# Designing a minibinder for ribosomal protein L23

The target is 50S ribosomal protein L23 from a termite gut metagenome.

Target sequence: MEYTTAPLRKVISPKETLKNLPIGVEYEILAKDIKSNVLRSMKTQLEREFDMKFKVSEAGLVDRTKVTRLK

Starting binder, 74 residues: MTEEELALYRSLLELMSIRELASFLAVVEEHIVKGKRGEPVDEYEPLSAAEIRDNEELARVTREVLAEKRAAAQ

Computed backbone of the complex, before any changes:
Amino acid sequence: MEYTTAPLRKVISPKETLKNLPIGVEYEILAKDIKSNVLRSMKTQLEREFDMKFKVSEAGLVDRTKVTRLK
Amino acid sequence: MTEEELALYRSLLELMSIRELASFLAVVEEHIVKGKRGEPVDEYEPLSAAEIRDNEELARVTREVLAEKRAAAQ
């Protein structure tokens, strides 16, 4: 399994990662890097500001959140 | 949230413009309201009580950063 650990200790933000995610691509982020409720707020902000759609899944996951760009 | 987590989120919020912060704050506050009503914030399950408290802390920090940026812009 391959996932990208966002460099949260640097200036690159999860919001920019989501904004640049290719359509159909799944991204996993560890809970220690960003909490699910924060990620859901960021994706909602992006959906409102742009014509984007994301699916967020925590089902069966303990320490991470999956997000997929749908459009 | 821990103080370390709040500091991390503050640093991320500081990268946002005044406009982006206002938009983010509106979303976070809306999610708090839905959470307290037991409504899902998306097509998924409602926020837990802990997640509502986390969002309240996030909203507070967002307001602080927004206020700081607005003051600096004057």

The site centres on a target helix running from Asn37 to Glu49, flanked by the Ala31 to Lys35 loop and a patch around Pro14. All structures here are models of the two proteins together, and all outcomes are predictions rather than measurements. Each variant edits the binder and is compared with its parent, the best design so far.

## The central helix and its flanks

Binder Tyr9 lies against target Ile34 and Val38 and hydrogen-bonds to the Lys35 backbone; binder Glu43 has no steady contact. Does Y9E+E43N hold the target more tightly?

Result: Seemingly not; its predicted grip loosens. Glu9 keeps target Val38 and hydrogen-bonds to Asn37 but loses Ile34 and Lys35. A carboxylate probably covers this greasy patch poorly.

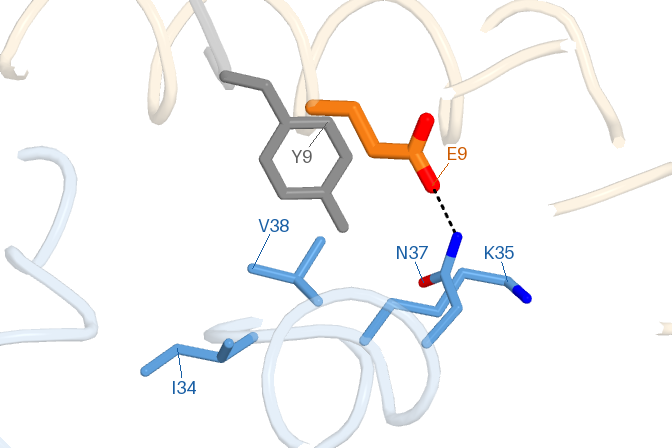
Y9E beside target Ile34, Lys35, Asn37 and Val38, with the old side chain gray, the new one orange and target residues blue. Each close-up shows one of several predicted models, with close polar atoms joined by dashes; the text follows the consensus of the predictions, so the two can differ.

Binder Met16 grazes target Lys15, Met42 and Gln45, while binder Leu58 rests on Val38. How would you characterise the impact of M16S+L58W on the bound state?

Result: Its predicted stability is essentially unaltered. Trp58 adds target Ile34, but binder Tyr9 loses Val38 and its backbone bond, so gains and losses may cancel.

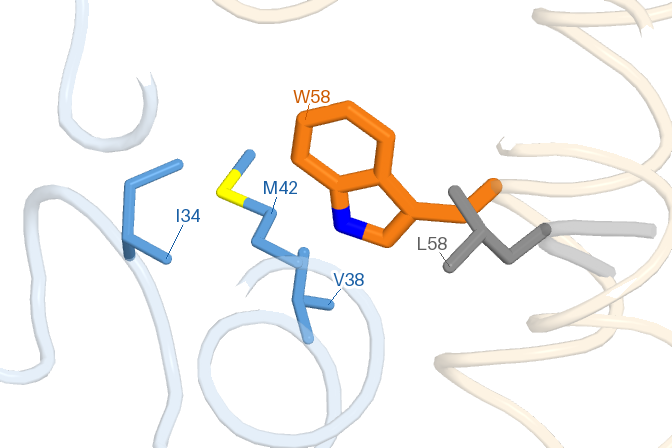
L58W beside target Ile34, Val38 and Met42.

Binder Asp42, in a loop, forms a salt bridge with target Lys43. Would D42G, paired with M16S again, be a step backward?

Result: Yes, predicted binding worsens. Neither new residue keeps a steady contact, and binder Glu20 loses its bridge to target Lys15. The missing charge pairs are a likely cause.

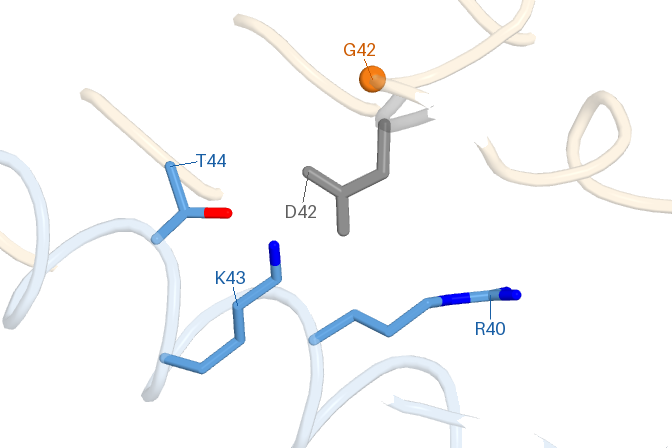
D42G beside target Arg40, Lys43 and Thr44.

Binder Leu8 brushes target Asp33, and Phe24, on the binder's second helix, covers target Ser41, Met42 and Gln45. Should L8Q+F24D be considered a gain-of-binding variant?

Result: No, predicted binding falls sharply, and the binder cannot be placed reliably. Swapping a central aromatic ring for a charge probably disrupts packing, though that edit is not isolated.

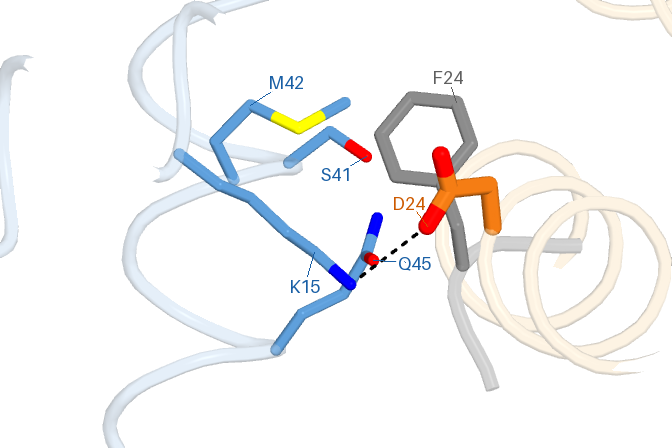
F24D beside target Lys15, Ser41, Met42 and Gln45.

Binder Ser23 touches target Gln45 and hydrogen-bonds to Glu49. Binder Asp42 pairs with target Lys43, and binder Glu51 meets Asn37 near the like-charged Glu58. Does S23H+D42L+E51D hold on more tightly?

Result: Seemingly not; its predicted grip loosens greatly. No dependable arrangement emerges, so contacts cannot show which edit is responsible.

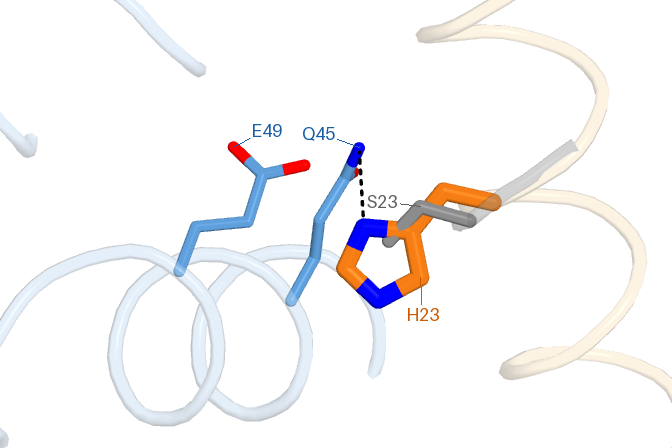
S23H beside target Gln45 and Glu49.

## The rim of the site

Binder Glu5 skims target Lys35, and binder Glu30 bridges to target Arg48. How does E5Q+E30W affect the bound state?

Result: Its computed stability stays similar. Gln5 remains peripheral, while Trp30 lies against target Thr44 and Arg48, perhaps replacing the salt bridge with comparable packing.

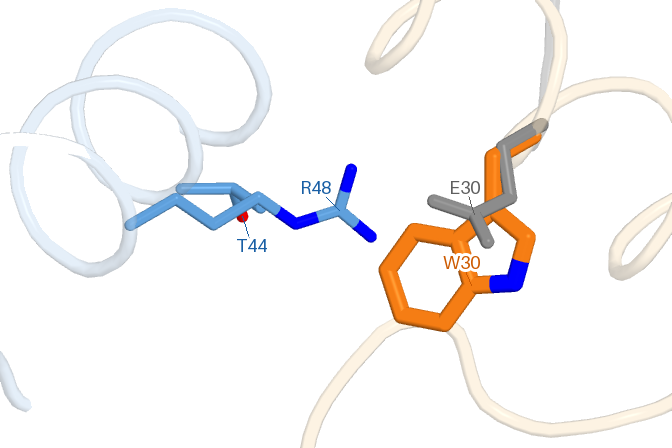
E30W beside target Thr44 and Arg48.

Binder Leu8 brushes target Asp33, the backbone of binder Glu45 hydrogen-bonds to Arg40, and binder Pro46 has no steady partner. Would L8H+E45I+P46I be a step backward?

Result: No, it is a predicted step forward, and all three edits are kept. His8 hydrogen-bonds to the target's Asp33 backbone, Ile45 leans on Arg40, and binder Glu51 no longer sits close to target Glu58. Any of these could help.

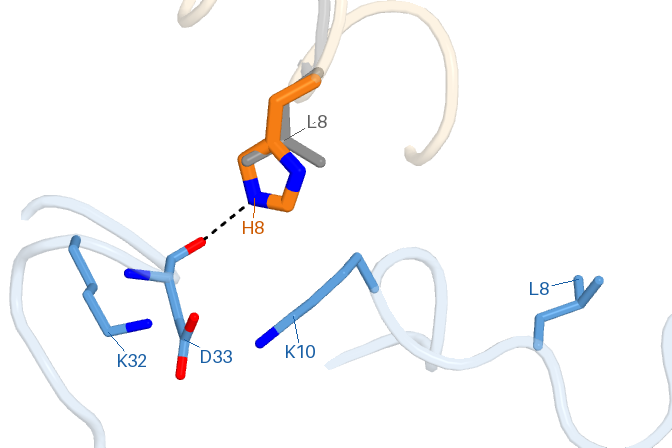
L8H beside target Lys10, Lys32 and Asp33.

Binder Met1 touches target Lys35, binder Tyr9 engages Ile34, Lys35 and Val38, and binder Arg19 bridges to Glu49. Is M1R+Y9V+R19L a gain-of-binding variant?

Result: No, it loses much of its predicted binding. None of the new residues contacts the target steadily. Valine is probably too short to replace tyrosine, and leucine cannot form a salt bridge.

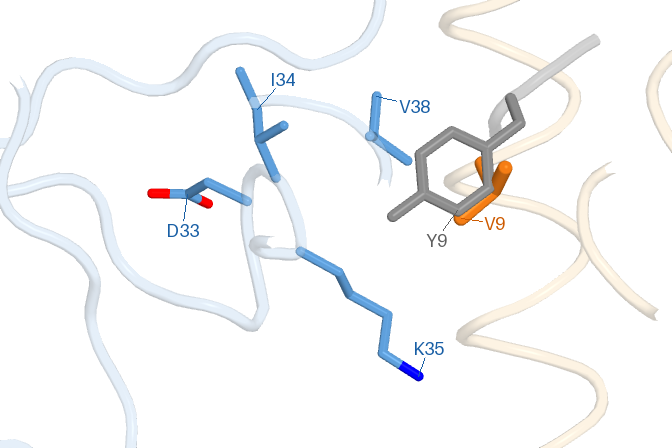
Y9V beside target Asp33, Ile34, Lys35 and Val38.

Binder Leu12 rests on target Pro14, binder Arg19 pairs with Glu49, and binder Leu47 grazes Asn37. Does L12H+R19K+L47S hold on more tightly?

Result: Seemingly not; its modelled grip loosens. His12 hydrogen-bonds to the target backbone at Val11 and Ile12, but Lys19 and Ser47 lack steady partners and binder His8 loses its Asp33 bond. The new bonds apparently fail to repay the losses.

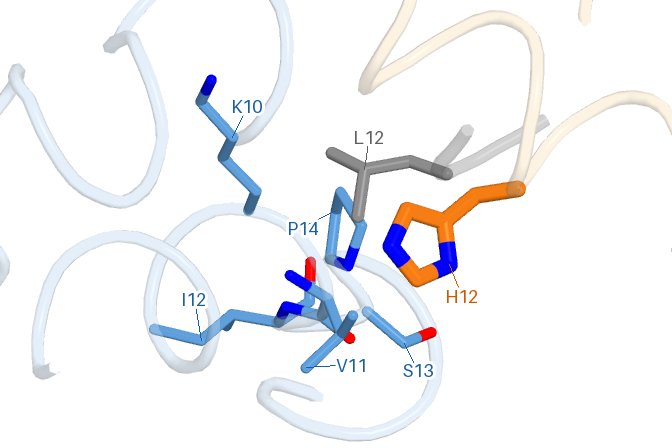
L12H beside target Val11, Ile12, Ser13 and Pro14.

## Along the target helix and its adjoining loop

Binder Tyr44 sits in a loop without steady target contact, and binder Glu51 touches target Asn37. What is the impact of Y44G+E51Q on the bound state?

Result: It is predicted to be stabilised, and both edits are kept. Gln51 still meets Asn37, and binder Val27 regains target Arg48. These small contact changes do not clearly explain the gain.

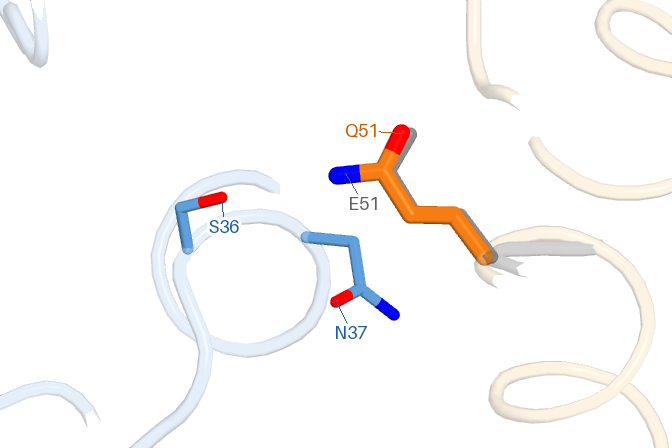
E51Q beside target Ser36 and Asn37.

Binder Leu12 touches target Pro14, while binder Val27 nestles among Ser41, Thr44, Gln45 and Arg48. Would L12M+V27I be a step backward?

Result: No, the prediction is more like standing still, and neither edit is kept. Ile27 has the same partners and Met12 adds target Ile34, suggesting that both positions tolerate similar hydrophobic residues.

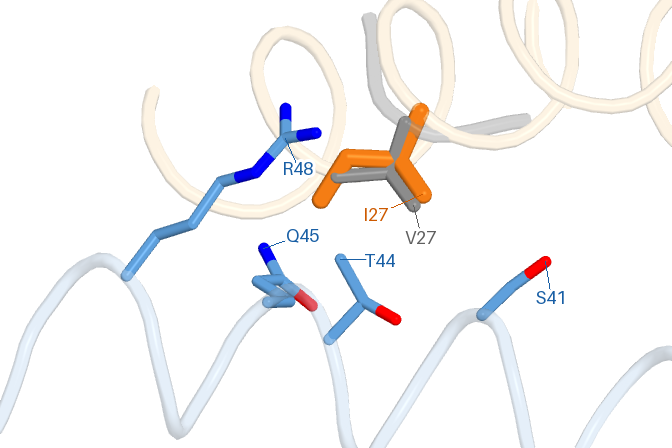
V27I beside target Ser41, Thr44, Gln45 and Arg48.

Binder Tyr9 covers target Ile34 and Val38 and bonds to the Lys35 backbone; binder Val28 just reaches Ser41. Should Y9W+V28L count as a gain of binding?

Result: No, it loses predicted binding. Trp9 adds target Met42, but the backbone bonds from binder positions 8 and 9 disappear. The larger ring may unsettle the fit against the target loop.

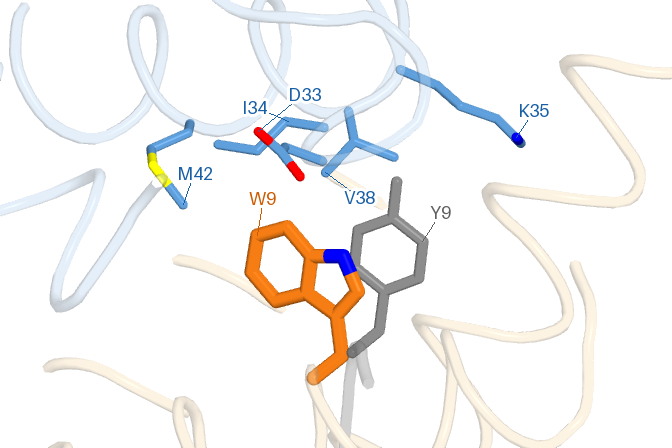
Y9W beside target Ile34, Lys35, Val38 and Met42.

Binder Val27 sits against target Ser41, Thr44, Gln45 and Arg48, and binder Asp42 now bridges to both Arg40 and Lys43. Does V27G+D42E hold on more tightly?

Result: Seemingly not; its predicted grip is far looser. Glu42 keeps both bridges, whereas Gly27 hardly reaches the target. Glycine is the likelier culprit, since it removes packing and tends to weaken helices.

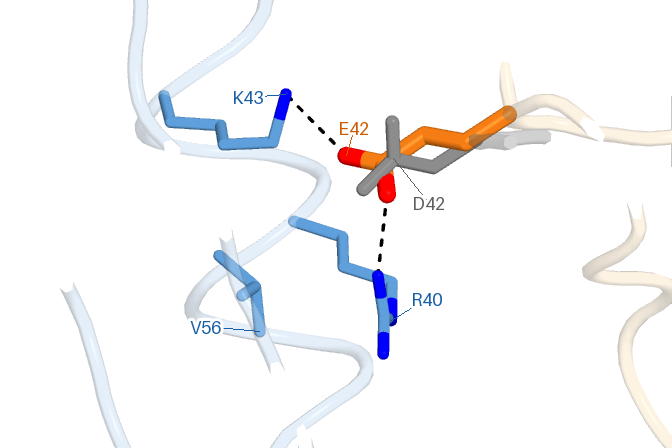
D42E beside target Arg40, Lys43 and Val56.

Binder Glu5 now pairs with target Lys35, and binder His8 bonds to the Asp33 backbone. How would you characterise the effect of E5W+H8Y on the bound state?

Result: It is destabilised in the prediction. Trp5 spreads over target Lys32 to Lys35, and Tyr8 touches target Arg9. The added bulk seems not to compensate for the lost polar bonds.

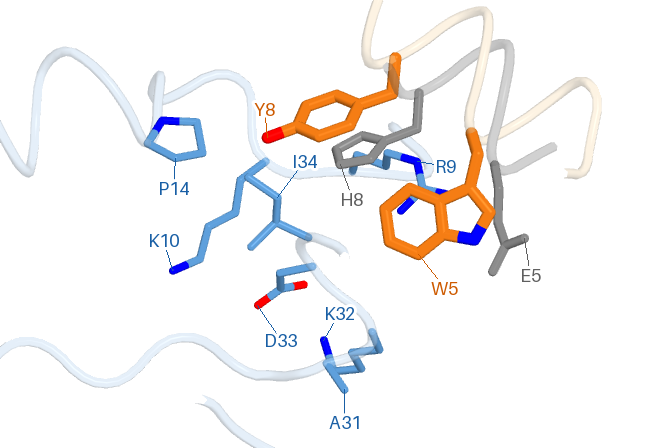
E5W+H8Y beside target Arg9, Lys32, Asp33 and Ile34.

## Around target Asn37, Arg40 and Gln45

Binder Leu6 has no steady contact, and Asn55, on the binder's third helix, hydrogen-bonds to target Asn37. Would L6R+N55D be a step backward?

Result: No, predicted binding steps forward, and both edits are kept. Asp55 forms a salt bridge with target Arg40, and binder His8 adds a bond to the Lys32 backbone. Arg6 finds no steady partner, making the new charge pair the likelier explanation.

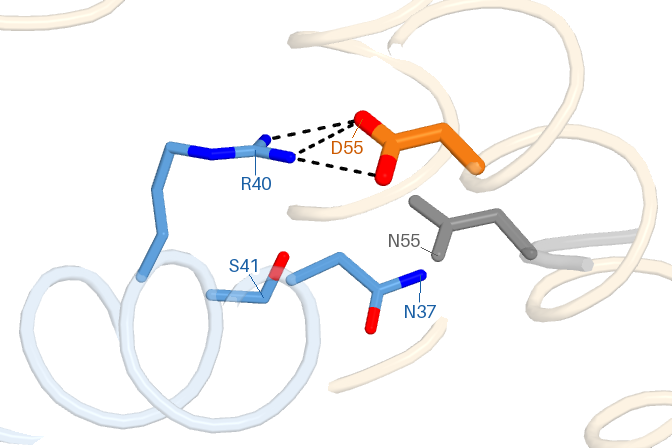
N55D beside target Asn37, Arg40 and Ser41.

Binder His8 bonds to the target backbone at Lys32 and Asp33, binder Leu15 touches Val11, and binder Asp55 pairs with Arg40. Is H8L+L15N+D55H a gain-of-binding variant?

Result: No, predicted binding drops. The binder shifts and those interactions vanish. Leu8 touches target Asp33 and His55 hydrogen-bonds to Asn37 and Ser41, apparently an inadequate exchange.

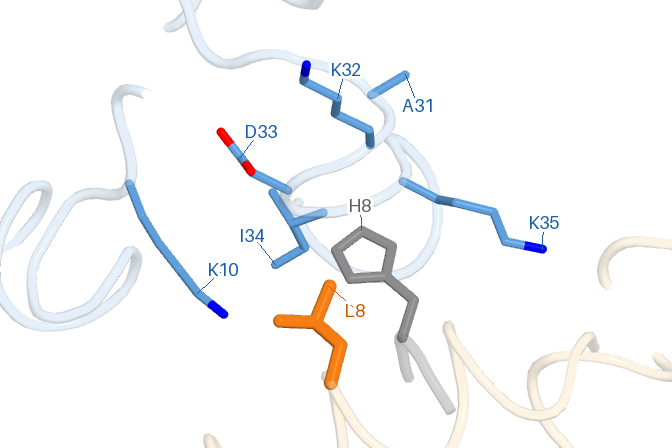
H8L beside the target loop from Ala31 to Lys35.

Binder Ser23 rests on target Gln45, and binder Gln51 now skims Glu58. Does S23P+Q51K hold on more tightly?

Result: Seemingly not; its computed grip loosens. Pro23 keeps Gln45 and Lys51 bridges to Glu58, but binder His31 and Leu47 lose interactions with target Arg40. Proline may distort the binder's second helix.

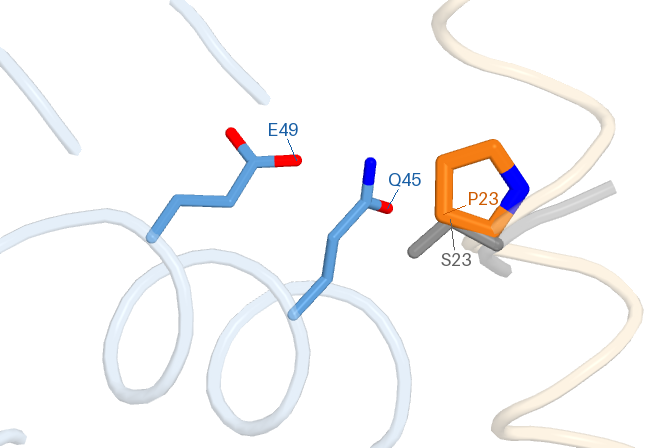
S23P beside target Gln45 and Glu49.

Binder His8 holds the target backbone at Lys32 and Asp33, binder Ser23 meets Gln45, and binder Leu47 leans on Arg40. What does H8Q+S23R+L47W do to the bound state?

Result: It is predicted to be strongly destabilised. Gln8 still bonds to the target loop, Arg23 bridges to Glu49 and Trp47 keeps Arg40. However, binder Leu12 and Phe24 lose target Val38, and binder Met16 loses Met42, suggesting that central packing outweighs new polar contacts.

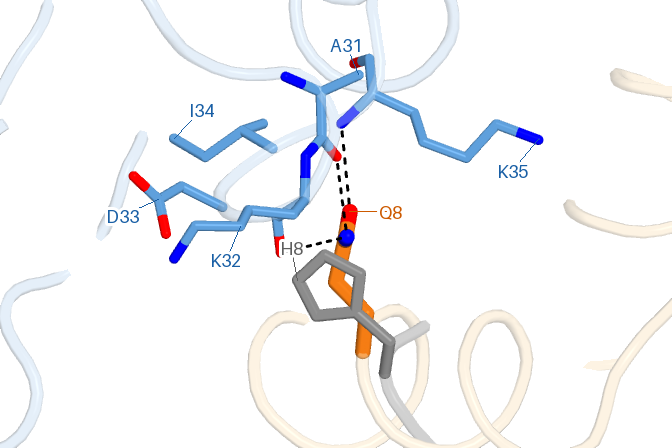
H8Q beside the target loop from Ala31 to Lys35.

Binder His31 hydrogen-bonds to target Arg40, which also pairs with binder Asp55. Would H31E+D55L be a step backward?

Result: Yes, predicted binding worsens. Glu31 bonds to target Ser41 instead, and Leu55 only brushes Asn37 and Ser41. Releasing Arg40 from both positions is a plausible cause.

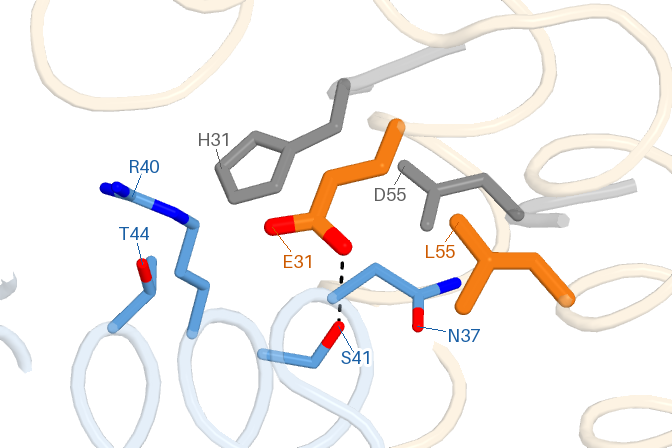
H31E+D55L beside target Asn37, Arg40, Ser41 and Thr44.

## What this target wants from a binder

The best design overall carries L6R+L8H+Y44G+E45I+P46I+E51Q+N55D. It is predicted to bind far better than the start, with a confidently modelled interface.

Final sequence: MTEEERAHYRSLLELMSIRELASFLAVVEEHIVKGKRGEPVDEGIILSAAQIRDDEELARVTREVLAEKRAAAQ

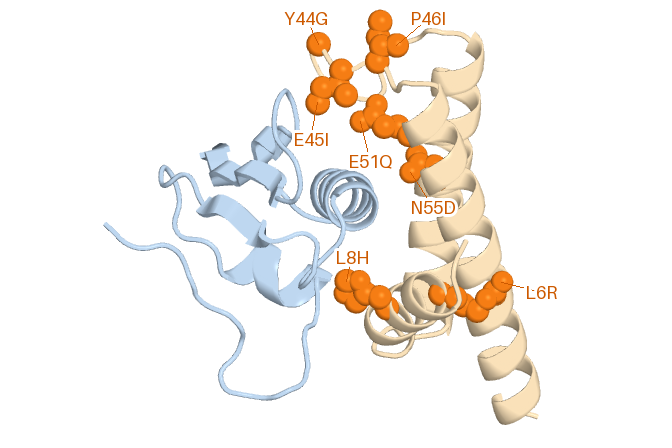
The final complex, with the target pale blue, the binder pale orange and side chains that differ from the start as orange spheres.

The predictions favor a hydrophobic centre: binder Phe24 over target Val38, Ser41 and Met42, valine or isoleucine at binder position 27, and leucine or methionine at 12 against target Pro14. Beside the target's Lys32 to Lys35 loop, they favor binder His8 for backbone hydrogen bonds and Tyr9 for both packing and hydrogen bonding.

Around that centre, they favor acidic residues facing the target's positive charges. Binder Glu20, Asp42 and Asp55 pair with target Lys15, Lys43 and Arg40, respectively. Binder Glu30 pairs with target Arg48, though tryptophan also appears tolerated there.

The predictions disfavor an acid at binder position 24, glycine at 27, proline or bulky residues in place of Ser23, and the tested replacements of His8, Tyr9, Asp42 and Asp55. Because the edits come in combinations, these preferences remain inferences. An added contact tends not to improve predicted binding when established ones are lost.